Reshaping a nanobody against a Pre-C2HC domain

The surface this nanobody covered was a patch of short helix, strand and adjoining loops, where aromatic side chains lay among charged ones. It belonged to a Pre-C2HC domain-containing protein from the spider Trichonephila clavata. Every structure and binding outcome here was computed, not measured.

Target sequence: MKQEFDSIPPLSERPLKVVIKGLLASTDINDIKTDLTNQGFPIIKVAQLTQRQSKFPLPLFMVEIRKHVPDAPDIFDLRKCCYLSVTVDWFRKRPGAT

Starting nanobody: QVQLVETGGGLVQTGGSLRLSCKASGRTDSIQVMGWFRQAPGKERDFVAKIYSRDGYTTYADSVKGRFTISRDNASNMVYLLMNNLKPEDTAVYYCAASLGLRLRGKGGDDANYWGQGTQVTVSS

Backbone model:
Amino acid sequence: MKQEFDSIPPLSERPLKVVIKGLLASTDINDIKTDLTNQGFPIIKVAQLTQRQSKFPLPLFMVEIRKHVPDAPDIFDLRKCCYLSVTVDWFRKRPGAT
Amino acid sequence: QVQLVETGGGLVQTGGSLRLSCKASGRTDSIQVMGWFRQAPGKERDFVAKIYSRDGYTTYADSVKGRFTISRDNASNMVYLLMNNLKPEDTAVYYCAASLGLRLRGKGGDDANYWGQGTQVTVSS
């Protein structure tokens, strides 16, 4: 099934990529993934953003979510994560990147 | 600075179909999400469906999943609500709504920045 160059593509489109704001920089990404999964979000990946040059960890967490999952809640309506009030924005790409 | 105008309401029999349209005009480039709410007499305004401008991502109220489809035509600044298999419970004034933020669904539509005037949908037996 894998490695067929002309295989039928999955129903997938690119995952939905968002940034969660309002968590502590010390928050464990596994706790974020567990919390969001328990709330019903189809989480693919959680990653902590870092400053571009220093690599210092930021209190910003990128979350990848599978789109088109039946009955999945809307991540943009998320109010709480890991006991804290949060907001959700689109993940922004750097200028000049594809 | 954004105006929303709904059209397409009317009277339809149970099991029928209707398509609502919402034309957005004005400074529409800052709108991040558009959607539909409905209000039956004596009830709060309830969320129906929404669509995000960036990815076309859609979500629906449980009561309309599988029957209603929200879509967008970027060329015309139109958002549509196709309503299939209509029931008397769907009778309401339907409102188009838009938000400059990413939340739309708050209680009664509190997150919305702009509203249309509403269009009546009546589903008869």

Numbering runs sequentially along each chain, without an antibody scheme. The nanobody met the target through its CDR2 and CDR3 loops. Each step altered the best design so far, called the working design, and was compared with it.

The first step was Y52L in CDR2, and predicted affinity was lower. Tyr52 had hydrogen-bonded to the target's Asp74 and rested against Phe76 and Trp90. The variant could not be placed reliably, but leucine may be a poor substitute for a flat ring beside those aromatics.

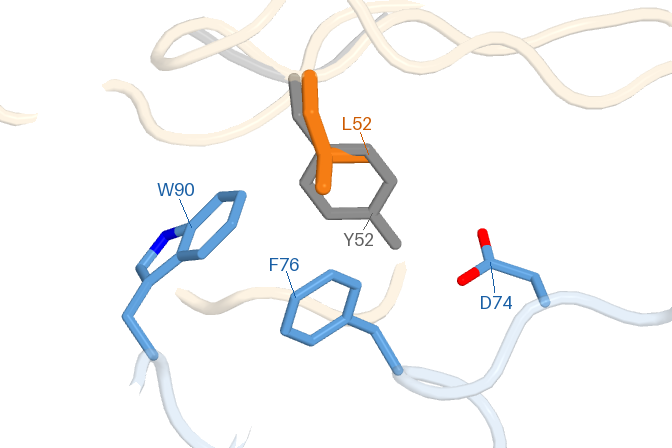
Y52L beside Asp74, Phe76 and Trp90, with the old side chain gray, the new one orange and target residues blue. The close-ups each come from a single predicted structure, whose polar contacts are dashed; the description keeps to bonds found in a majority of the models.

Next came K50R and Y57D, both in CDR2. Predicted affinity stood below the working design's. Lys50 had formed salt bridges with the target's Asp74 and Asp77, while Tyr57 touched Leu16. No dependable pose emerged. Arginine's bulkier tip or a new negative charge near an acidic patch could have been responsible.

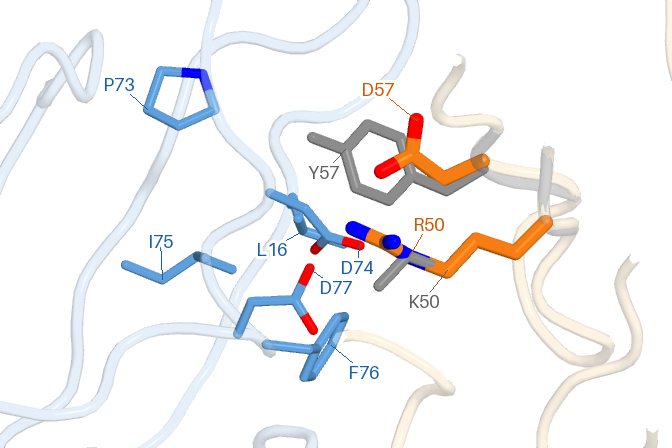
K50R and Y57D laid onto the earlier pose, near target Leu16, Asp74 and Asp77.

Carrying D55N in CDR2 and L102G in CDR3, the binder formed a weaker predicted interaction. Asp55 had leaned on the target's Trp90, and Leu102 on Phe76, Asp89 and Trp90. The new arrangement was uncertain. Glycine removes a side chain and loosens a loop, though the lost charge at 55 might also have mattered.

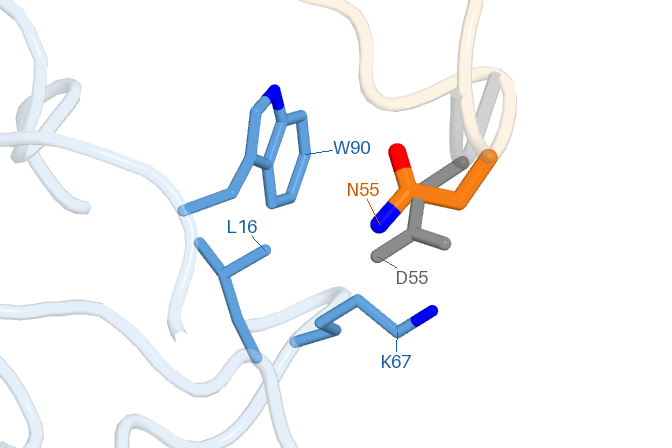
D55N laid onto the earlier pose, near target Leu16, Lys67 and Trp90.

The computed effect of Y57W with R103W was detrimental. Arg103, in CDR3, had hydrogen-bonded to the target's backbone at Leu78 and Val86. Tryptophan probably could not reproduce those bonds, and it also added bulk near Leu16 at position 57. With no trustworthy pose, the cause stayed open.

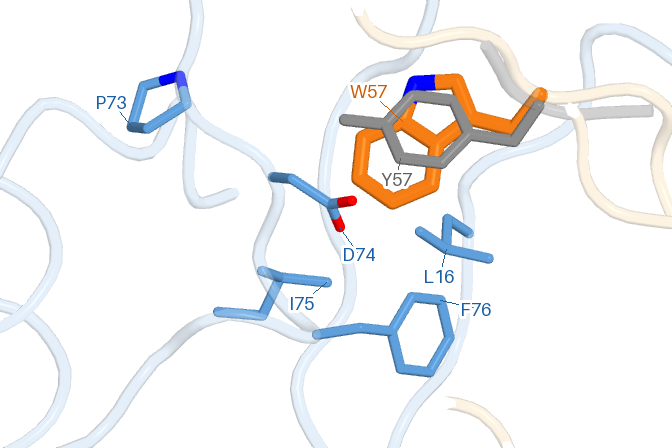
Y57W near target Leu16, Asp74 and Phe76.

With Y52F, predicted affinity was about the same, so tyrosine stayed. Phenylalanine gave up the hydrogen bond to the target's Asp74 but still lay against Phe76 and Trp90. Set beside the leucine result, this suggested that the ring mattered more than the hydroxyl.

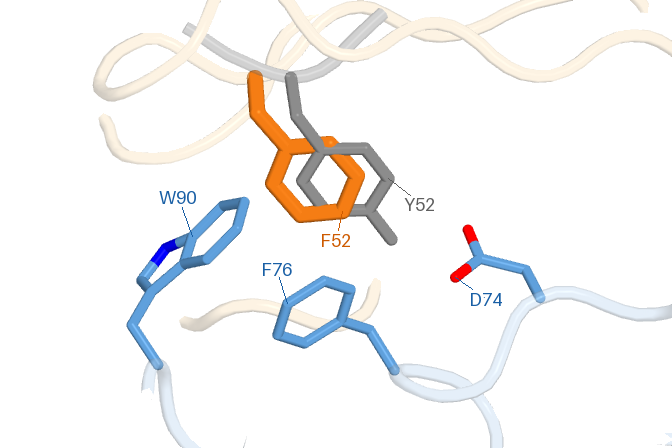
Y52F beside target Asp74, Phe76 and Trp90.

After T59Y in CDR2 and L102N, predicted affinity stood above the working design's, and both were kept. Threonine had touched the target's Asp74, whereas Tyr59 also covered Pro73. Asn102 retained contact with Phe76 and hydrogen-bonded to Asp89, Trp90 and the backbone of Val88. Either change could have supplied the gain.

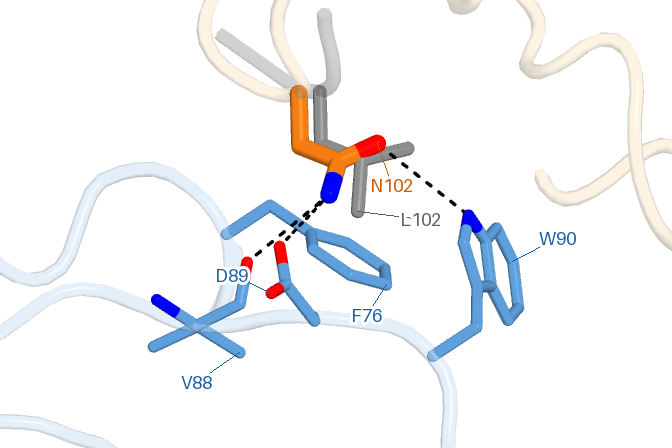
L102N among target Phe76, Val88, Asp89 and Trp90.

Carrying D55G and Y59T, the binder was predicted to interact more weakly. Gly55 lost touch with the target's Trp90. Thr59 hydrogen-bonded to Asp74 but no longer reached Pro73. Rings stack well on proline, so that loss was a plausible cause, although the glycine may have contributed.

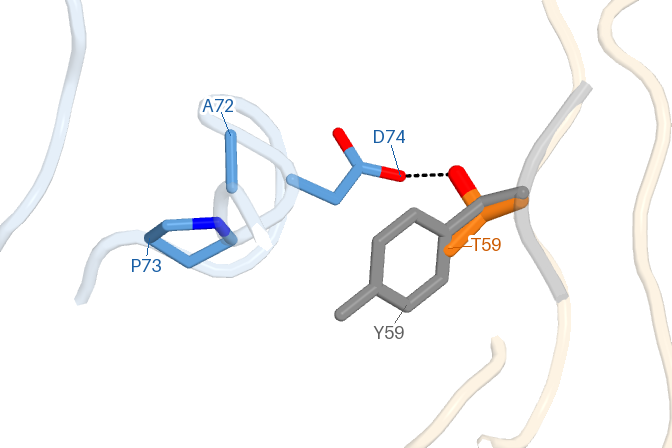
Y59T beside target Ala72, Pro73 and Asp74.

The predicted effect of K50P was severely detrimental, and no reliable pose was found. Proline cannot form lysine's salt bridges to the target's Asp74 and Asp77, and it also restricts the backbone. Lost charge and a distorted CDR2 were both reasonable explanations.

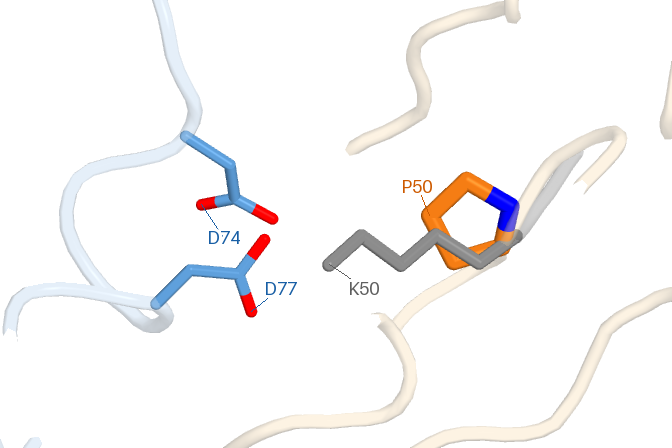
K50P laid onto the earlier pose, beside target Asp74 and Asp77.

With L104V and R105F in CDR3, modelled affinity was much lower. Leu104 had only grazed the target's Asp77, while Arg105 lay against it. The variant's placement was unresolved, but phenylalanine would remove a positive charge beside that acid, and valine might alter the loop's shape.

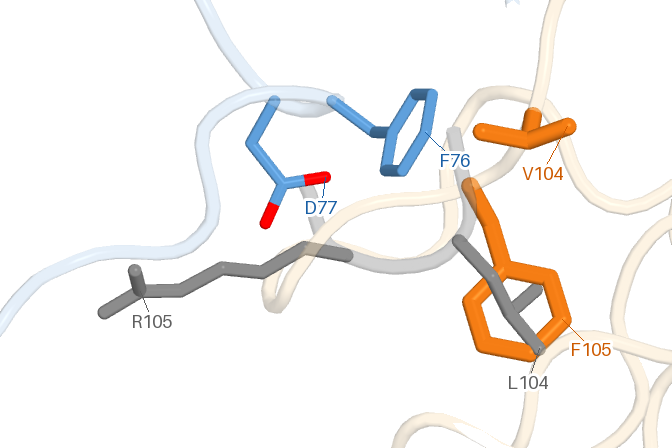
L104V and R105F laid onto the earlier pose, near target Phe76 and Asp77.

Predicted affinity after R103E and R105H stood far below the working design's. The binder's Arg103 sat close to the target's Arg79, so reversing its charge might look attractive. But glutamate's side chain cannot donate hydrogen bonds to the backbone of Leu78 and Val86, and mostly neutral histidine offers Asp77 less attraction. These remained inferences, since no firm pose emerged.

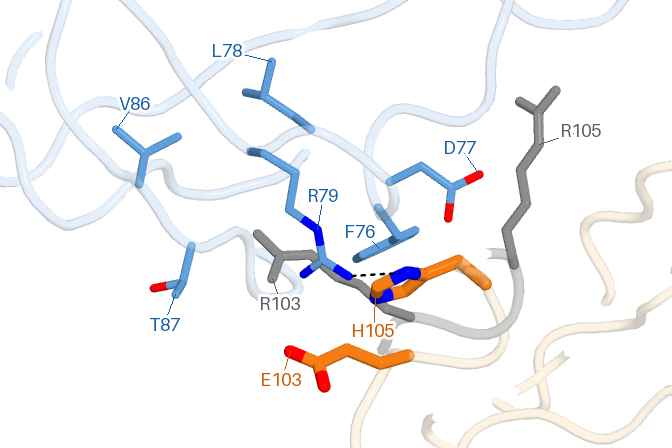
R103E and R105H near target Asp77, Leu78, Arg79 and Val86.

Carrying L104R alone, the binder formed a far weaker predicted interaction and could not be positioned with confidence. Leu104's slight contact with the target's Asp77 did not explain so large a loss. Perhaps the leucine supported the fold of CDR3 itself.

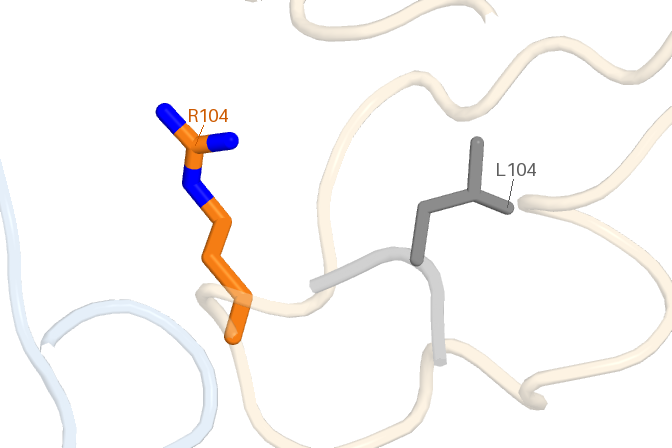
L104R laid onto the earlier pose, with no target residue close enough to draw.

The computed effect of Y52H with Y59F was favorable, and the pair entered the working design. His52 stayed against the target's Phe76 and Trp90 without tyrosine's bond to Asp74. Phe59 still covered Pro73 and Asp74, and the binder's Tyr57 now reached Trp90. A smaller ring at 52 may have let its neighbors settle closer.

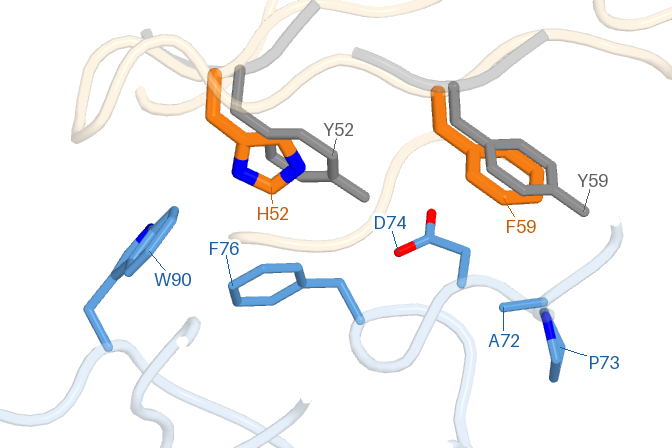
Y52H and Y59F near target Pro73, Asp74, Phe76 and Trp90.

With N102I, predicted affinity was essentially unchanged, and asparagine stayed. Isoleucine replaced hydrogen bonds to the target's Asp89 and Trp90 with packing across Phe76, Val88, Asp89 and Trp90. The binder's Arg54 also gained a bond to the backbone of Phe91. Polar and nonpolar contacts seemed to trade evenly here.

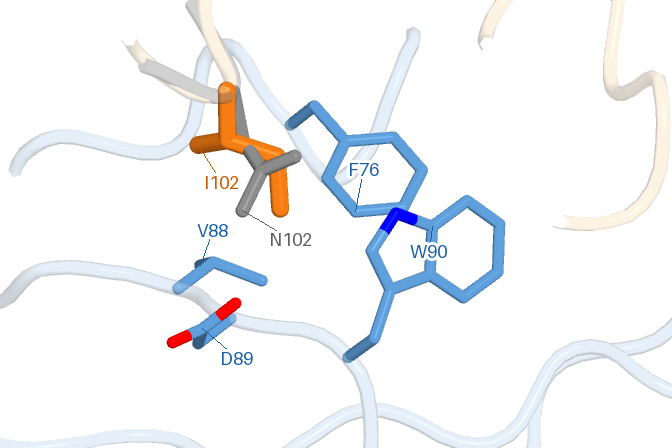
N102I among target Phe76, Val88, Asp89 and Trp90.

After D55G and N102L, predicted affinity stood about level, so neither was adopted. Gly55 lost aspartate's salt bridge with the target's Lys67 and its contact with Trp90, from which His52 also withdrew. Leu102 nestled against Phe76, Asp89 and Trp90. Unless the changes offset each other, neither Asp55 nor Asn102 was essential.

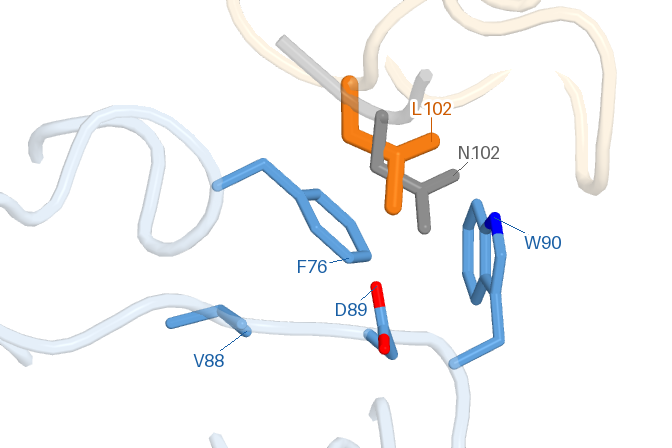
N102L among target Phe76, Val88, Asp89 and Trp90.

Carrying H52Y, the binder formed a much weaker predicted interaction. Tyrosine regained its hydrogen bond to the target's Asp74 and still met Phe76 and Trp90, while the binder's Tyr57 lost Trp90. This isolated histidine's value in the working design. The contacts hardly explained the size of the drop, though the larger ring may have crowded the site.

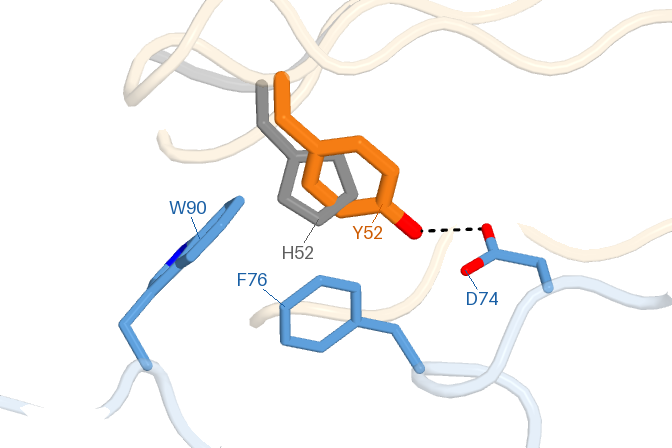
H52Y beside target Asp74, Phe76 and Trp90.

The predicted effect of R54V with Y57K, both in CDR2, was neutral, and neither was kept. Val54 preserved contact with the target's Trp90 and removed a positive charge near Arg92. Tyr57 had touched Leu16, Phe76 and Trp90 and bonded to Asp74, whereas lysine merely brushed His68. His52 picked up contact with Asp74. Tyrosine's broad footprint seemed dispensable.

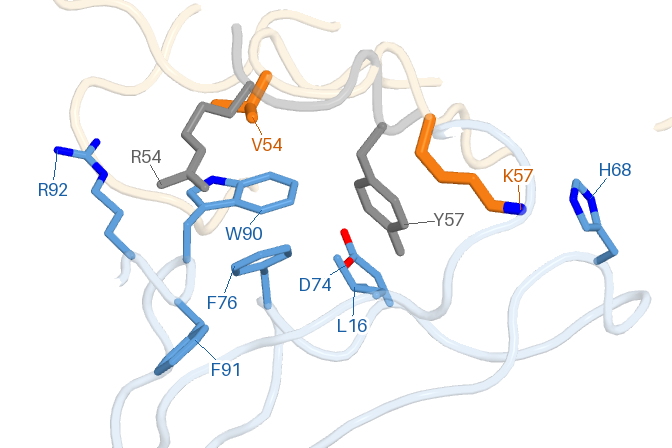
R54V and Y57K near target Leu16, His68, Asp74, Trp90 and Arg92.

With R54F and N102Y, modelled affinity was again about the same, leaving the working design unchanged. Phe54 lay against the target's Trp90 and Arg92. Tyr102 covered Phe76, Asp89 and Trp90 and hydrogen-bonded to Arg92, while His52 gained a bond to Trp90. Both positions apparently had room for rings, with no net benefit.

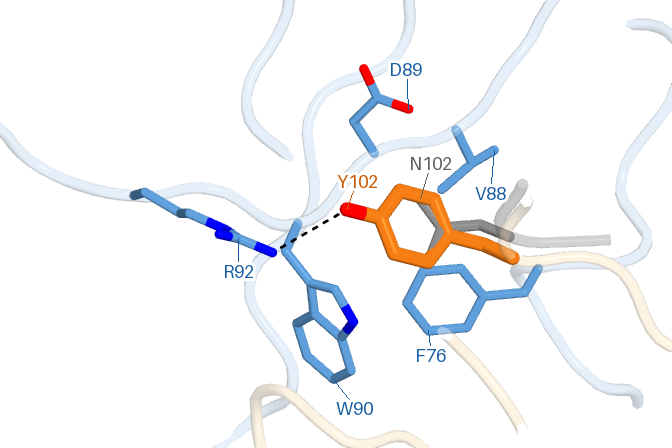
N102Y near target Phe76, Asp89, Trp90 and Arg92.

Predicted affinity after Y57S stood above the working design's, and serine was kept. It surrendered tyrosine's contacts with the target's Leu16, Asp74, Phe76 and Trp90 and made no lasting ones itself. His52, however, gained contact with Asp74. Removing bulk may have helped CDR2 seat, though that contact alone was no explanation, having also appeared with Lys57.

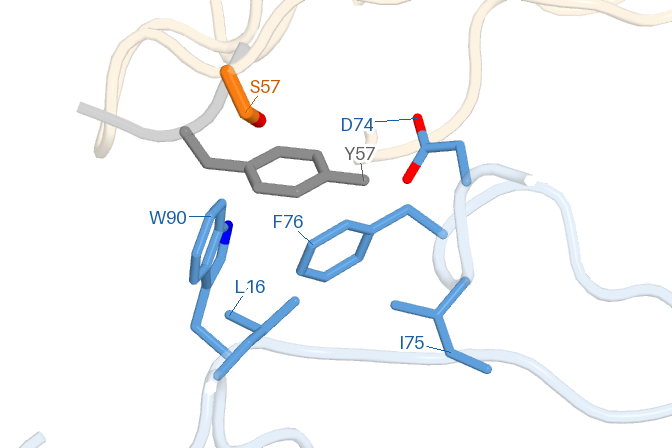
Y57S near target Leu16, Asp74, Phe76 and Trp90.

Carrying F59T, the binder formed a far weaker predicted interaction. Phenylalanine had covered the target's Pro73 and Asp74, while threonine scarcely reached Asp74. This single substitution supported the earlier suspicion that a ring over Pro73 mattered.

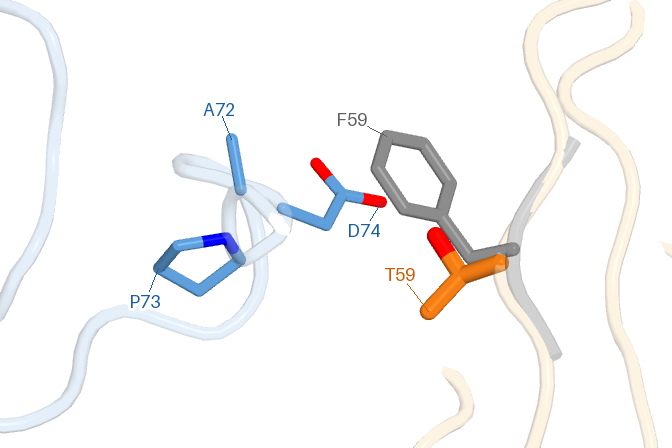
F59T beside target Ala72, Pro73 and Asp74.

The best design overall carried Y52H, Y57S, T59F and L102N. It was predicted to bind far better than the starting nanobody, with a confidently modelled interface.

Final nanobody: QVQLVETGGGLVQTGGSLRLSCKASGRTDSIQVMGWFRQAPGKERDFVAKIHSRDGSTFYADSVKGRFTISRDNASNMVYLLMNNLKPEDTAVYYCAASLGNRLRGKGGDDANYWGQGTQVTVSS

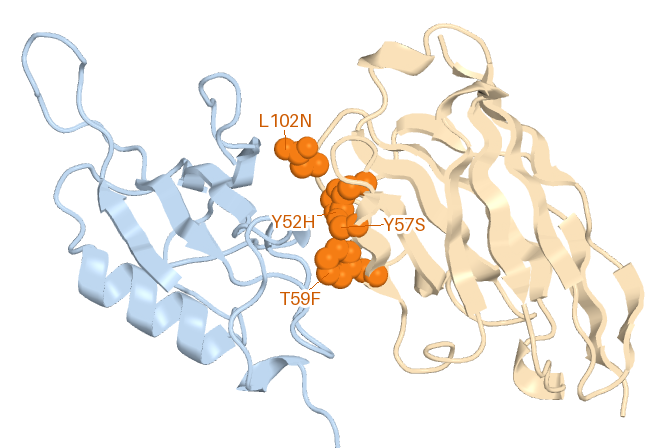
The final complex, with the target pale blue, the binder pale orange and side chains that differ from the start as orange spheres.

For this target, the predictions favored a compact ring at binder position 52, where histidine ended up against Phe76 and Trp90 and hydrogen-bonded to Asp74. They also favored an aromatic at 59 over the target's Pro73, and a small serine at 57. The best design kept Lys50 and Arg105 facing the acidic patch of Asp74 and Asp77, and Arg103 bonded to the target's backbone, although those arginines were only changed in paired substitutions. Salt bridges from the binder's Asp55, framework Lys65 and Asp111 to the target's Lys67, Asp71 and Arg79 completed the interface.

Positions 54 and 102 appeared tolerant, with 102 accepting polar, aliphatic or aromatic side chains. The predictions argued against proline at 50, leucine or a return to tyrosine at 52, threonine at 59 and arginine at 104, and more tentatively against glycine at 102 or stripping positive charge from CDR3.